The target was the N-terminal domain-containing protein of the thiol:disulfide interchange DsbD type from Flavobacteriaceae: MKIKFLIVFAILFLNHDSWAQYDLIRPEMQRKVAEASVKLKVLDCHSLDPLSLNALVLWSQDKSQLAVIMKINLLPGWHIYSFVPKTQPYIPTELLLELPKGIYKIGDWIKPMDEAYNDGVYIYHGVQTFVHYLKVTNSNYSNELTCGIYYQTCDLNKCYPPNEKLIKLKL

The starting design was a helical minibinder of 68 residues: MEEEKKKEYLKEFEELIEEAKYYGADEESLEELKQVFLNLLKEGKLDEAYVFLQAMGFIAERYKRKAQ

Predicted complex (target, then binder):
């Protein structure tokens, strides 16, 4: 009884969080983010540095909100970790966001669908897009924010040390 | 030889566990990792044990950096 209700509620809760975030977000922002995400280019990567990152920020028409779009490209055969159980020593991905005074998060990161892997681990591979919506509470904010990713990438045979990539974005 | 490599991996793993513990890692989590690692050695899966050991080294380094 409670388990079935919790499963349905959990699904609705996850969707509800997304819908609640969108309910607070200016209507044009979803279209702007979708268009910008497609156009945002990420460089090809290579075996010595298998993850490339790019990002941009865009504003609502009334300048009360903005969105951060981070896009990554992983070299084929390489992945990063979305979830790691206690039985595995890998380092899960952390999405980084440093905001100036006057700019605050709306909800949480909107993440792509992860993929089940071995041993209870979930991963991202290929090209992936992460989005965070933000609100502006006053006009005296800094002209810059920082976003980024802390990650460990592995292929079938080896893992690199965890790494961090940051992008400073002009507002 | 294979048995010498298992002993070397186990010694290195135990050192990493002690380092992580010293810098604040949760003992219950470290014990779960240890059991998986020991099973890899017992089953003779040395290539998998090596990757596991390498990843454990990155975990220990992360705890050390947090403490400093």
């Amino acid at each position: 009884m409670k388990i079935k209700f919790l499963i349905v509620f959990a699904i609705l809760f996850l969707n509800h969080d997304s819908w609640a975030q969108y309910d607070l977000i200016r209507p044009e922002m979803q279209r702007k983010v979708a268009e910008a995400s497609v156009k945002l280019k990420v460089l090809d990567c290579h075996s010595l540095d298998p993850l490339s990152l790019n990002a941009l920020v865009l504003w609502s028409q009334d300048k009360s909100q903005l969105a951060v779009i981070m896009k990554i490209n992983l070299l084929p055969g390489w992945h990063i970790y979305s979830f790691v159980p206690k039985t595995q020593p890998y380092i899960p991905t952390e999405l980084l966001l440093e905001l100036p005074k006057g700019i605050y998060k709306i909800g949480d990161w909107i993440k792509p669908m992860d993929e089940a892997y071995n041993d209870g681990v979930y991963i991202y591979h290929g090209v992936q897009t992460f989005v965070h919506y933000l609100k502006v509470t006053n006009s005296n904010y800094s002209n810059e924010l920082t976003c980024g990713i802390y990650y460990q990438t592995c292929d079938l045979n080896k893992c690199y040390p965890p790494n961090e990539k940051l992008i400073k974005l002009k507002l | 030889m294979e048995e010498e490599k298992k002993k070397e991996y186990l010694k290195e793993f135990e050192e990493l566990i002690e380092e992580a513990k010293y810098y604040g890692a949760d003992e219950e989590s470290l014990e779960e990792l240890k059991q998986v690692f020991l099973n890899l050695l017992k089953e003779g899966k040395l290539d998998e044990a090596y990757v596991f050991l390498q990843a454990m080294g990155f975990i220990a380094e992360r705890y050390k950096r947090k403490a400093q």

The site consisted mainly of two proline-containing stretches of the target, a loop from Thr87 to Ile91 and a segment of strand and loop from Asn157 to Pro162. The binder's second helix met the first stretch through Leu33 and Val36, while its third helix, from Val51 to Arg62, lay across both. Most contacts involved side-chain packing, although binder Gln54 formed a hydrogen bond to the target backbone.

All structures and effects on binding described here were computed, not measured. Each variant was made from, and compared with, the best sequence available at that point, called the working design.

The first mutation, Q54Y, put an aromatic ring in place of the helix 3 glutamine that hydrogen-bonded to the backbone of target Cys159. The predicted result was a setback. The variant could not be placed on the target with confidence. Tyrosine is longer and stiffer than glutamine, and probably could not present its polar group to the same stretch of backbone.

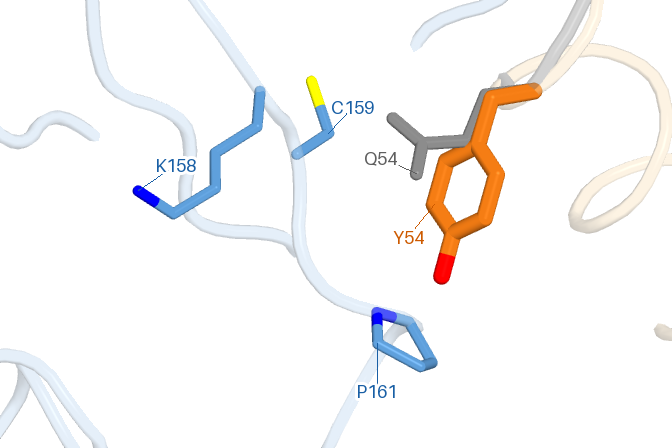
Q54Y laid onto the earlier pose, with the old side chain in gray, the new one in orange, and target Lys158, Cys159 and Pro161 in blue. The close-ups each come from a single predicted structure, whose polar contacts are dashed; only those that persist from model to model count as bonds in the text.

Farther along helix 3, R62Y replaced an arginine that rested against target Ile91. Following this mutation, the complex was predicted to be less stable. No reliable binding geometry emerged, so the cause was uncertain, but an aromatic ring alone was apparently not enough to improve on the arginine.

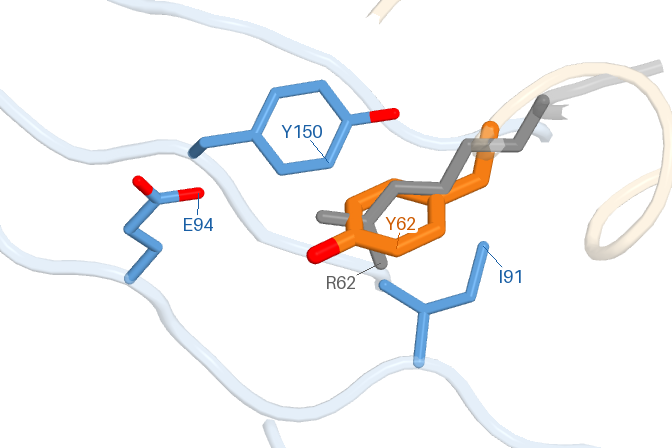
R62Y beside target Ile91, Glu94 and Tyr150.

F58M substituted a flexible chain for the helix 3 phenylalanine that lay against target Cys159, Tyr160, Pro161 and Pro162. The calculation placed it below the working design, with no dependable pose. Aromatic rings stack well on prolines, and methionine, though hydrophobic, may have lacked the flat face suited to this patch.

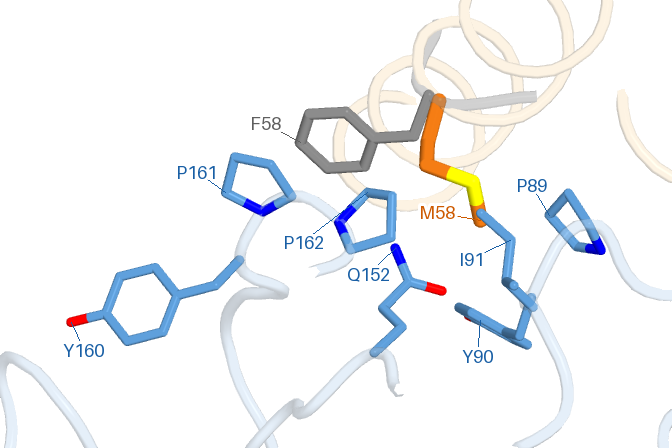
F58M superimposed on the earlier pose, among target residues including Tyr160, Pro161 and Pro162.

On helix 2, L33W enlarged the leucine that touched target Thr87, Gln88 and Pro89. In the prediction this was a setback, and the binder's position became uncertain. The rigid indole may have been too bulky to sit comfortably between the helix and the target loop.

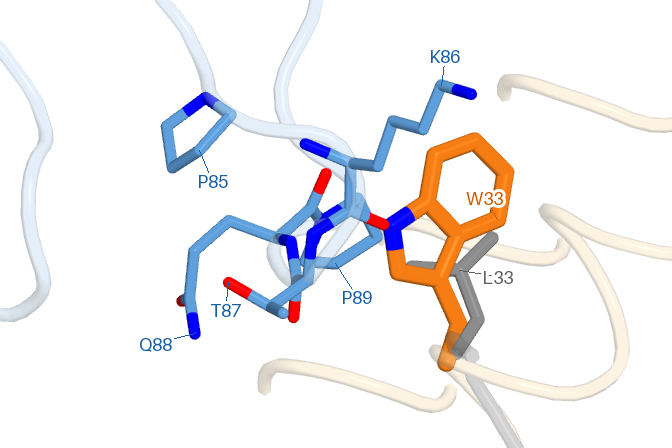
L33W laid onto the earlier pose, next to the target loop from Pro85 to Pro89.

R62W exchanged the arginine beside target Ile91 for tryptophan. With this mutation, the modelled complex was more stable. Trp62 kept the Ile91 contact and extended to target Pro92 and Tyr150, suggesting that its broad double ring covered a nonpolar patch that neither arginine nor tyrosine used as well. Elsewhere, binder Ser29 met target Lys86, and binder Arg65 formed a salt bridge with target Glu94 and leaned on Tyr150. In exchange, the Gln54 hydrogen bond disappeared, as did the contacts of binder Val36 with target Thr87 and binder Ala55 with target Tyr90. The R62W variant became the working design.

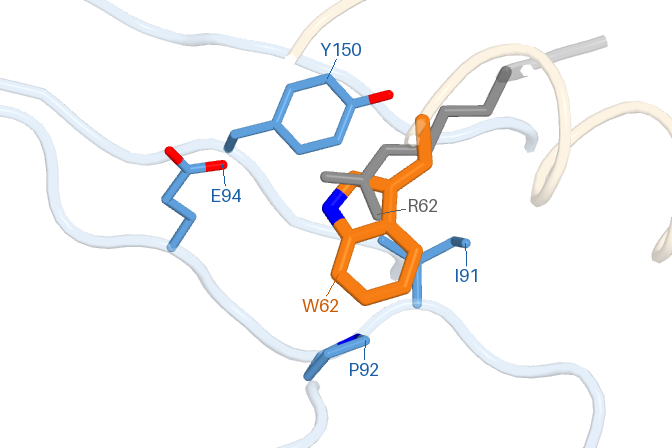
R62W with target Ile91, Pro92, Glu94 and Tyr150.

L33M offered target Thr87, Gln88 and Pro89 an unbranched side chain in place of leucine. It was computed to rank below the working design. Met33 touched the same residues, while binder Ser29 gained a hydrogen bond to the backbone of target Lys86, and binder Glu32 and Ala55 reached target Thr87 and Tyr90, respectively. These added contacts did not explain the decline.

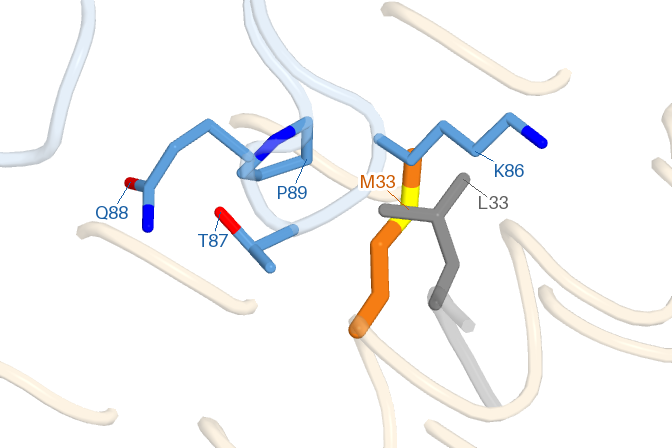
L33M against target Lys86, Thr87, Gln88 and Pro89.

R65Y altered the helix 3 arginine that now paired with target Glu94 and Glu164 and rested on Tyr150. The prediction was a large setback, and no trustworthy arrangement of the complex was obtained. A neutral tyrosine cannot form salt bridges, so the loss of positive charge beside the glutamates was a likely cause.

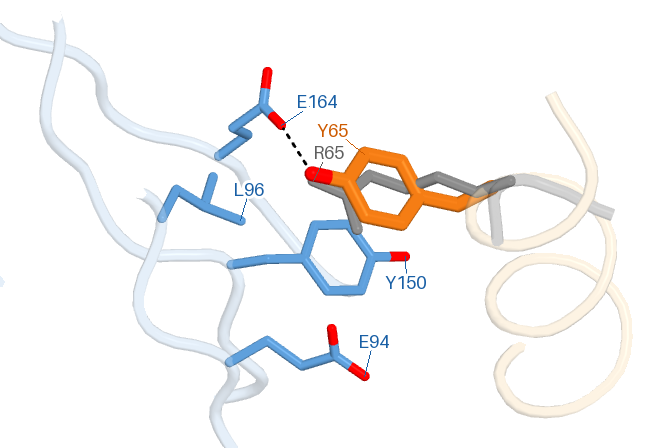
R65Y near target Glu94, Leu96, Tyr150 and Glu164.

F58A reduced the ring lying on target Pro161 and Pro162 to a methyl group. Afterward, the complex was expected to be far less stable. The variant had no well-defined pose. Together with F58M, this suggested that the target prolines needed a partner with both the size and the shape of phenylalanine.

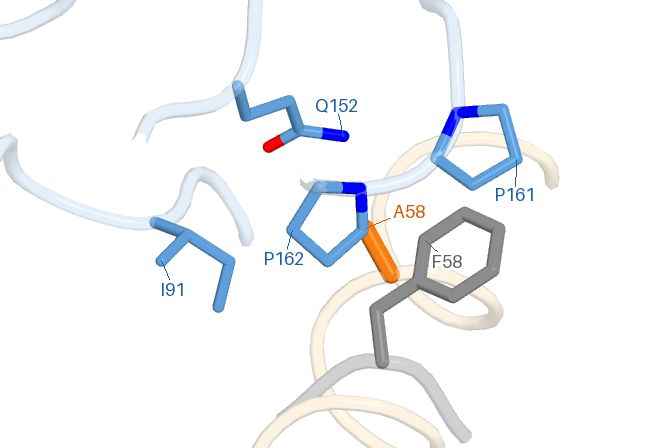
F58A with target Ile91, Gln152, Pro161 and Pro162.

W62V put a small branched residue where tryptophan spanned target Ile91, Pro92 and Tyr150. Modelling placed it far below the working design and left its binding mode unresolved. Valine was presumably too short to cover the patch, and its branching close to the backbone is also poorly suited to a helix.

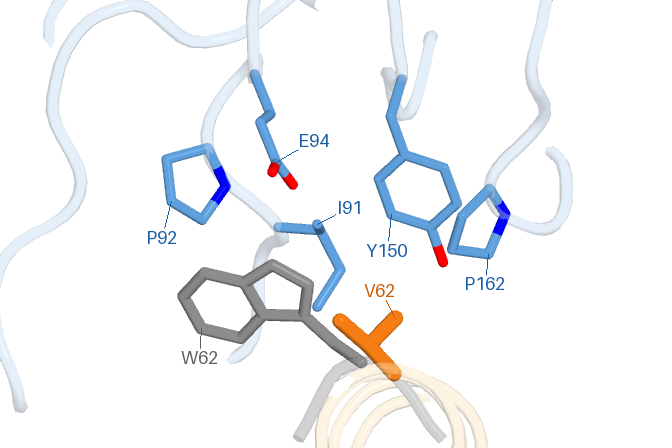
W62V overlaid on the earlier pose, with target Ile91, Pro92, Glu94, Tyr150 and Pro162.

I59Y changed the helix 3 isoleucine that contacted target Pro89 and Ile91. The computed outcome was an improvement. Tyr59 itself touched only Pro89, but binder Glu32 and Val36 now met target Thr87, and binder Ala55 recovered its contact with target Tyr90. A ring against the proline may have allowed both helices to settle more closely on the loop. I59Y was carried forward, making the working design R62W+I59Y.

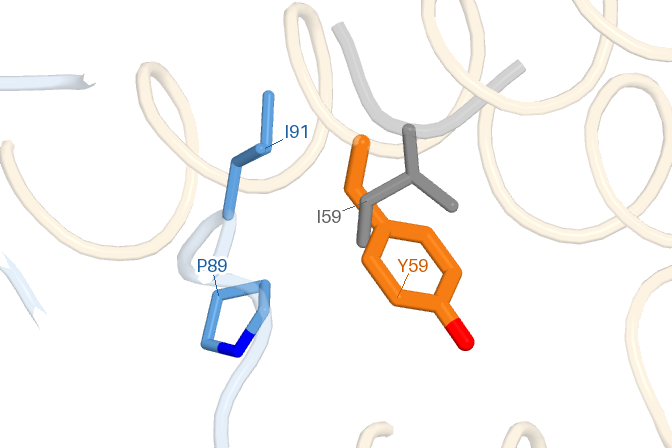
I59Y beside target Pro89 and Ile91.

A55V added two methyl groups to the helix 3 alanine that sat against target Pro89 and Tyr90. Following this change, the predicted complex was much less stable, and the binder could not be positioned reliably. The helix probably approached the target so closely here that valine had no room.

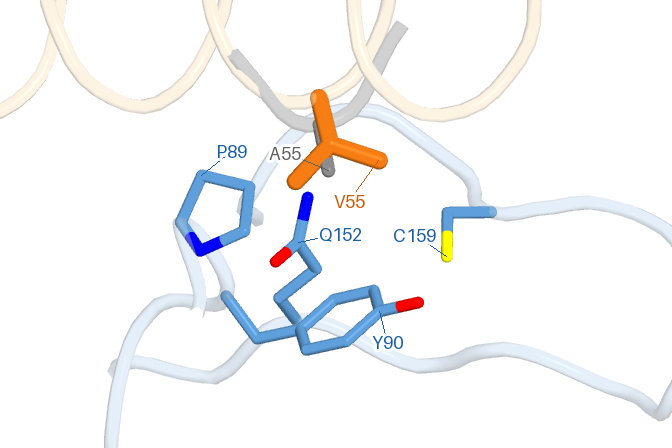
A55V among target Pro89, Tyr90, Gln152 and Cys159.

L33W was then tested in the R62W+I59Y background, where the leucine still lay along target Thr87, Gln88 and Pro89. The prediction put it far below the working design. Trp33 retained those contacts and hydrogen-bonded to the backbone of target Lys86. The Gln54 hydrogen bond returned, as did the contact of binder Trp62 with target Tyr150, which came and went between models. However, binder Ser29 and Glu32 lost touch with Lys86, and Val36 with Thr87. The indole may have made its own contacts at the expense of the rest of helix 2.

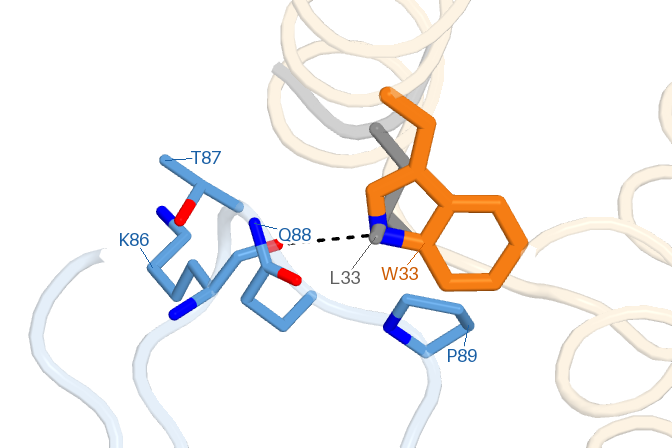
L33W with the target loop from Lys86 to Pro89.

V51A shortened the helix 3 valine that touched target Asn157. The change was predicted to be about neutral. Ala51 made no persistent contact with the target, while binder Trp62 again reached target Tyr150. The valine's contact with a polar residue seemed to contribute little, but with no clear gain from the mutation, Val51 was retained.

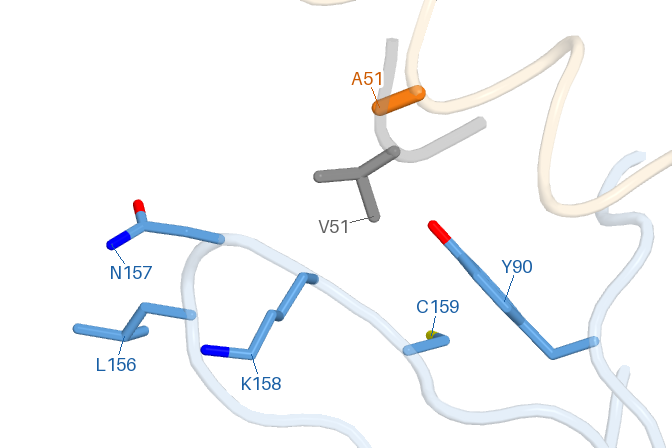
V51A near target Tyr90 and the segment from Leu156 to Cys159.

S29Y introduced a ring at the helix 2 serine adjoining target Lys86. The resulting complex was computed to be far less stable. Tyr29 still touched Lys86 and binder Trp62 met target Tyr150, but binder Glu32 lost its contact with target Thr87. The larger residue may have disturbed the seating of helix 2, although so small a change in contacts hardly accounted for the size of the effect.

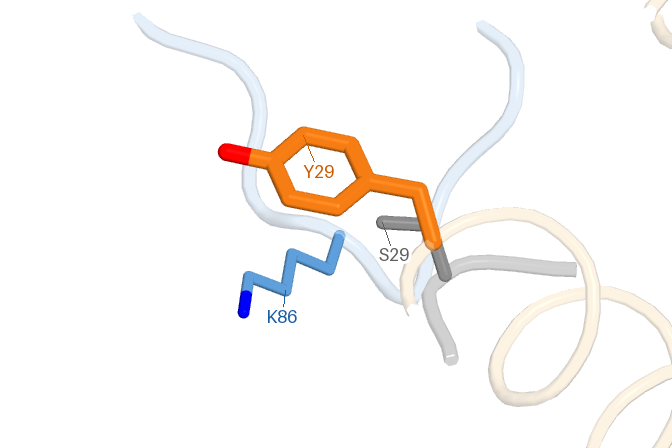
S29Y beside target Lys86.

F52Y added a hydroxyl group to the helix 3 phenylalanine resting on target Pro89. The calculation ranked it far below the working design. Tyr52 stayed on Pro89 and formed a hydrogen bond to the backbone of target Thr87. One possible explanation was that the new bond failed to repay the cost of stripping water from the hydroxyl and fitting it against the loop.

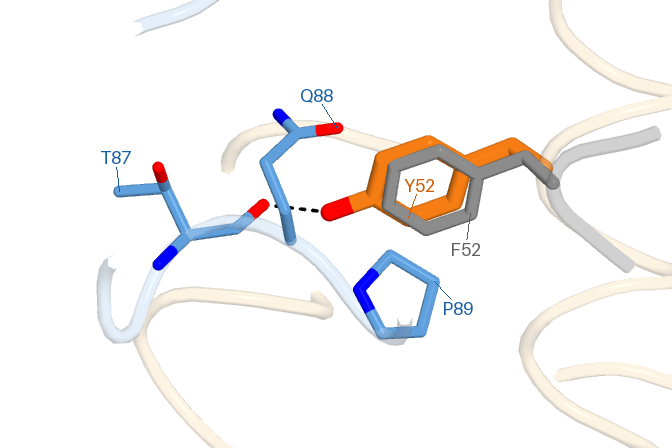
F52Y with target Thr87, Gln88 and Pro89.

L33M was also revisited with Tyr59 present, again replacing the leucine on target Thr87, Gln88 and Pro89. Here the predicted result was an improvement. Met33 kept those neighbors, binder Gln54 regained its hydrogen bond to the backbone of target Cys159, and binder Trp62 touched target Tyr150. Both gains had also accompanied L33W, so they could not alone explain the result. Because the two L33M variants differed only at position 59, the value of methionine appeared to depend on Tyr59, perhaps because a flexible chain suited the way the binder now sat. L33M joined the working design.

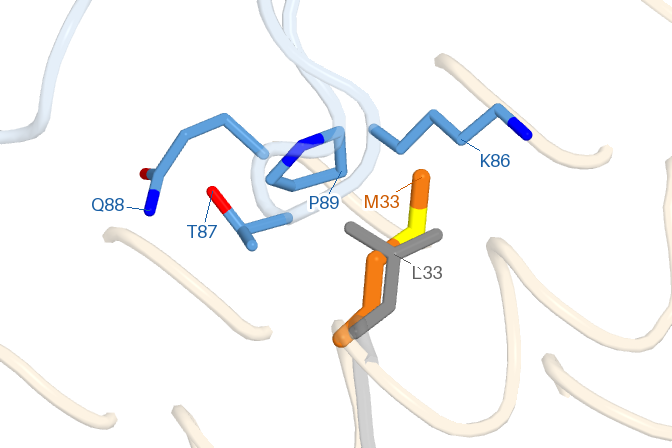
L33M alongside the target loop from Lys86 to Pro89.

M33F replaced that methionine, in contact with target Thr87, Gln88 and Pro89, with a rigid ring. After this mutation, the modelled complex was much less stable. Phe33 kept those contacts and also reached target Lys86, but binder Met56 lost its contact with Pro89. As with tryptophan, aromatic bulk here seemed to interfere with neighboring packing.

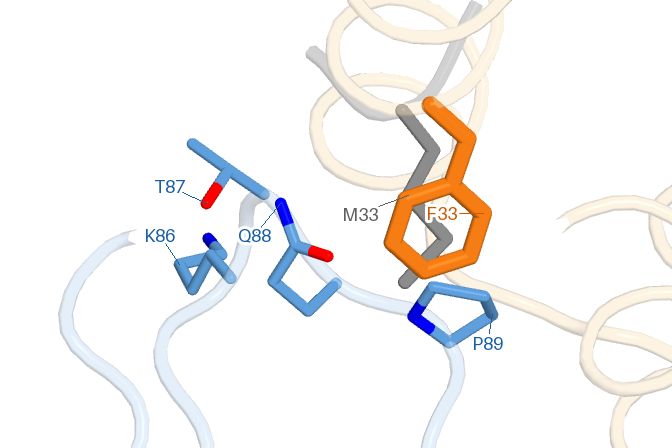
M33F against target Lys86, Thr87, Gln88 and Pro89.

S29E placed a negative charge where serine touched target Lys86. Its computed standing was below that of the working design. Glu29 maintained the contact and formed a salt bridge with the lysine, so the contacts gave no clear reason for the loss. Exposed salt bridges often contribute little, since water already solvates both charges well and pairing restricts two flexible side chains.

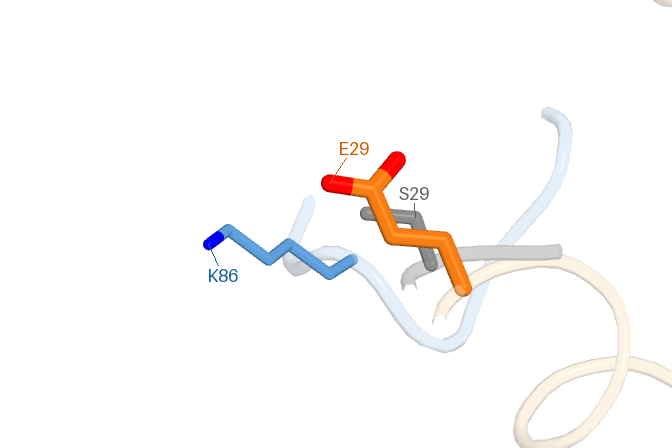
S29E next to target Lys86.

The best design overall was L33M+I59Y+R62W, which was predicted to rank far above the start and had a confidently modelled interface: MEEEKKKEYLKEFEELIEEAKYYGADEESLEEMKQVFLNLLKEGKLDEAYVFLQAMGFYAEWYKRKAQ

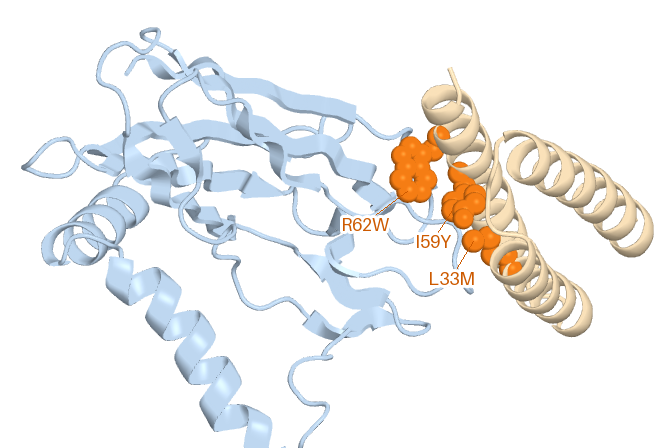
The whole final complex, with the target in pale blue, the binder in pale orange, and the side chains changed by L33M+I59Y+R62W as orange spheres.

Taken together, the predictions favored a binder that covered the target's proline-rich surface with closely fitted, largely nonpolar side chains. Helix 3 carried most of the interface, with Phe52 and Tyr59 on target Pro89, Phe58 on target Cys159 through Pro162, and Trp62 across target Ile91, Pro92 and Tyr150. Among these rings, the models preferred a small alanine at binder position 55 and a glutamine at 54 that could reach the backbone of target Cys159. They also favored arginine at 65 near the target's glutamates, although its salt bridges were not among the final modelled contacts. Position 51 accepted either valine or alanine. On helix 2, the preferred residues were a small serine at 29 and a nonaromatic hydrophobic chain at 33, with methionine surpassing leucine only when Tyr59 was present.

The predictions argued against rings at binder positions 29, 33, 54 and 65, extra bulk at 55, a hydroxyl on the ring at 52, and smaller replacements for Phe58 or Trp62. New hydrogen bonds or salt bridges to target Lys86 and Thr87 appeared only in variants that ranked lower, so along this loop the predictions seemed to favor a good steric fit over added polar contacts.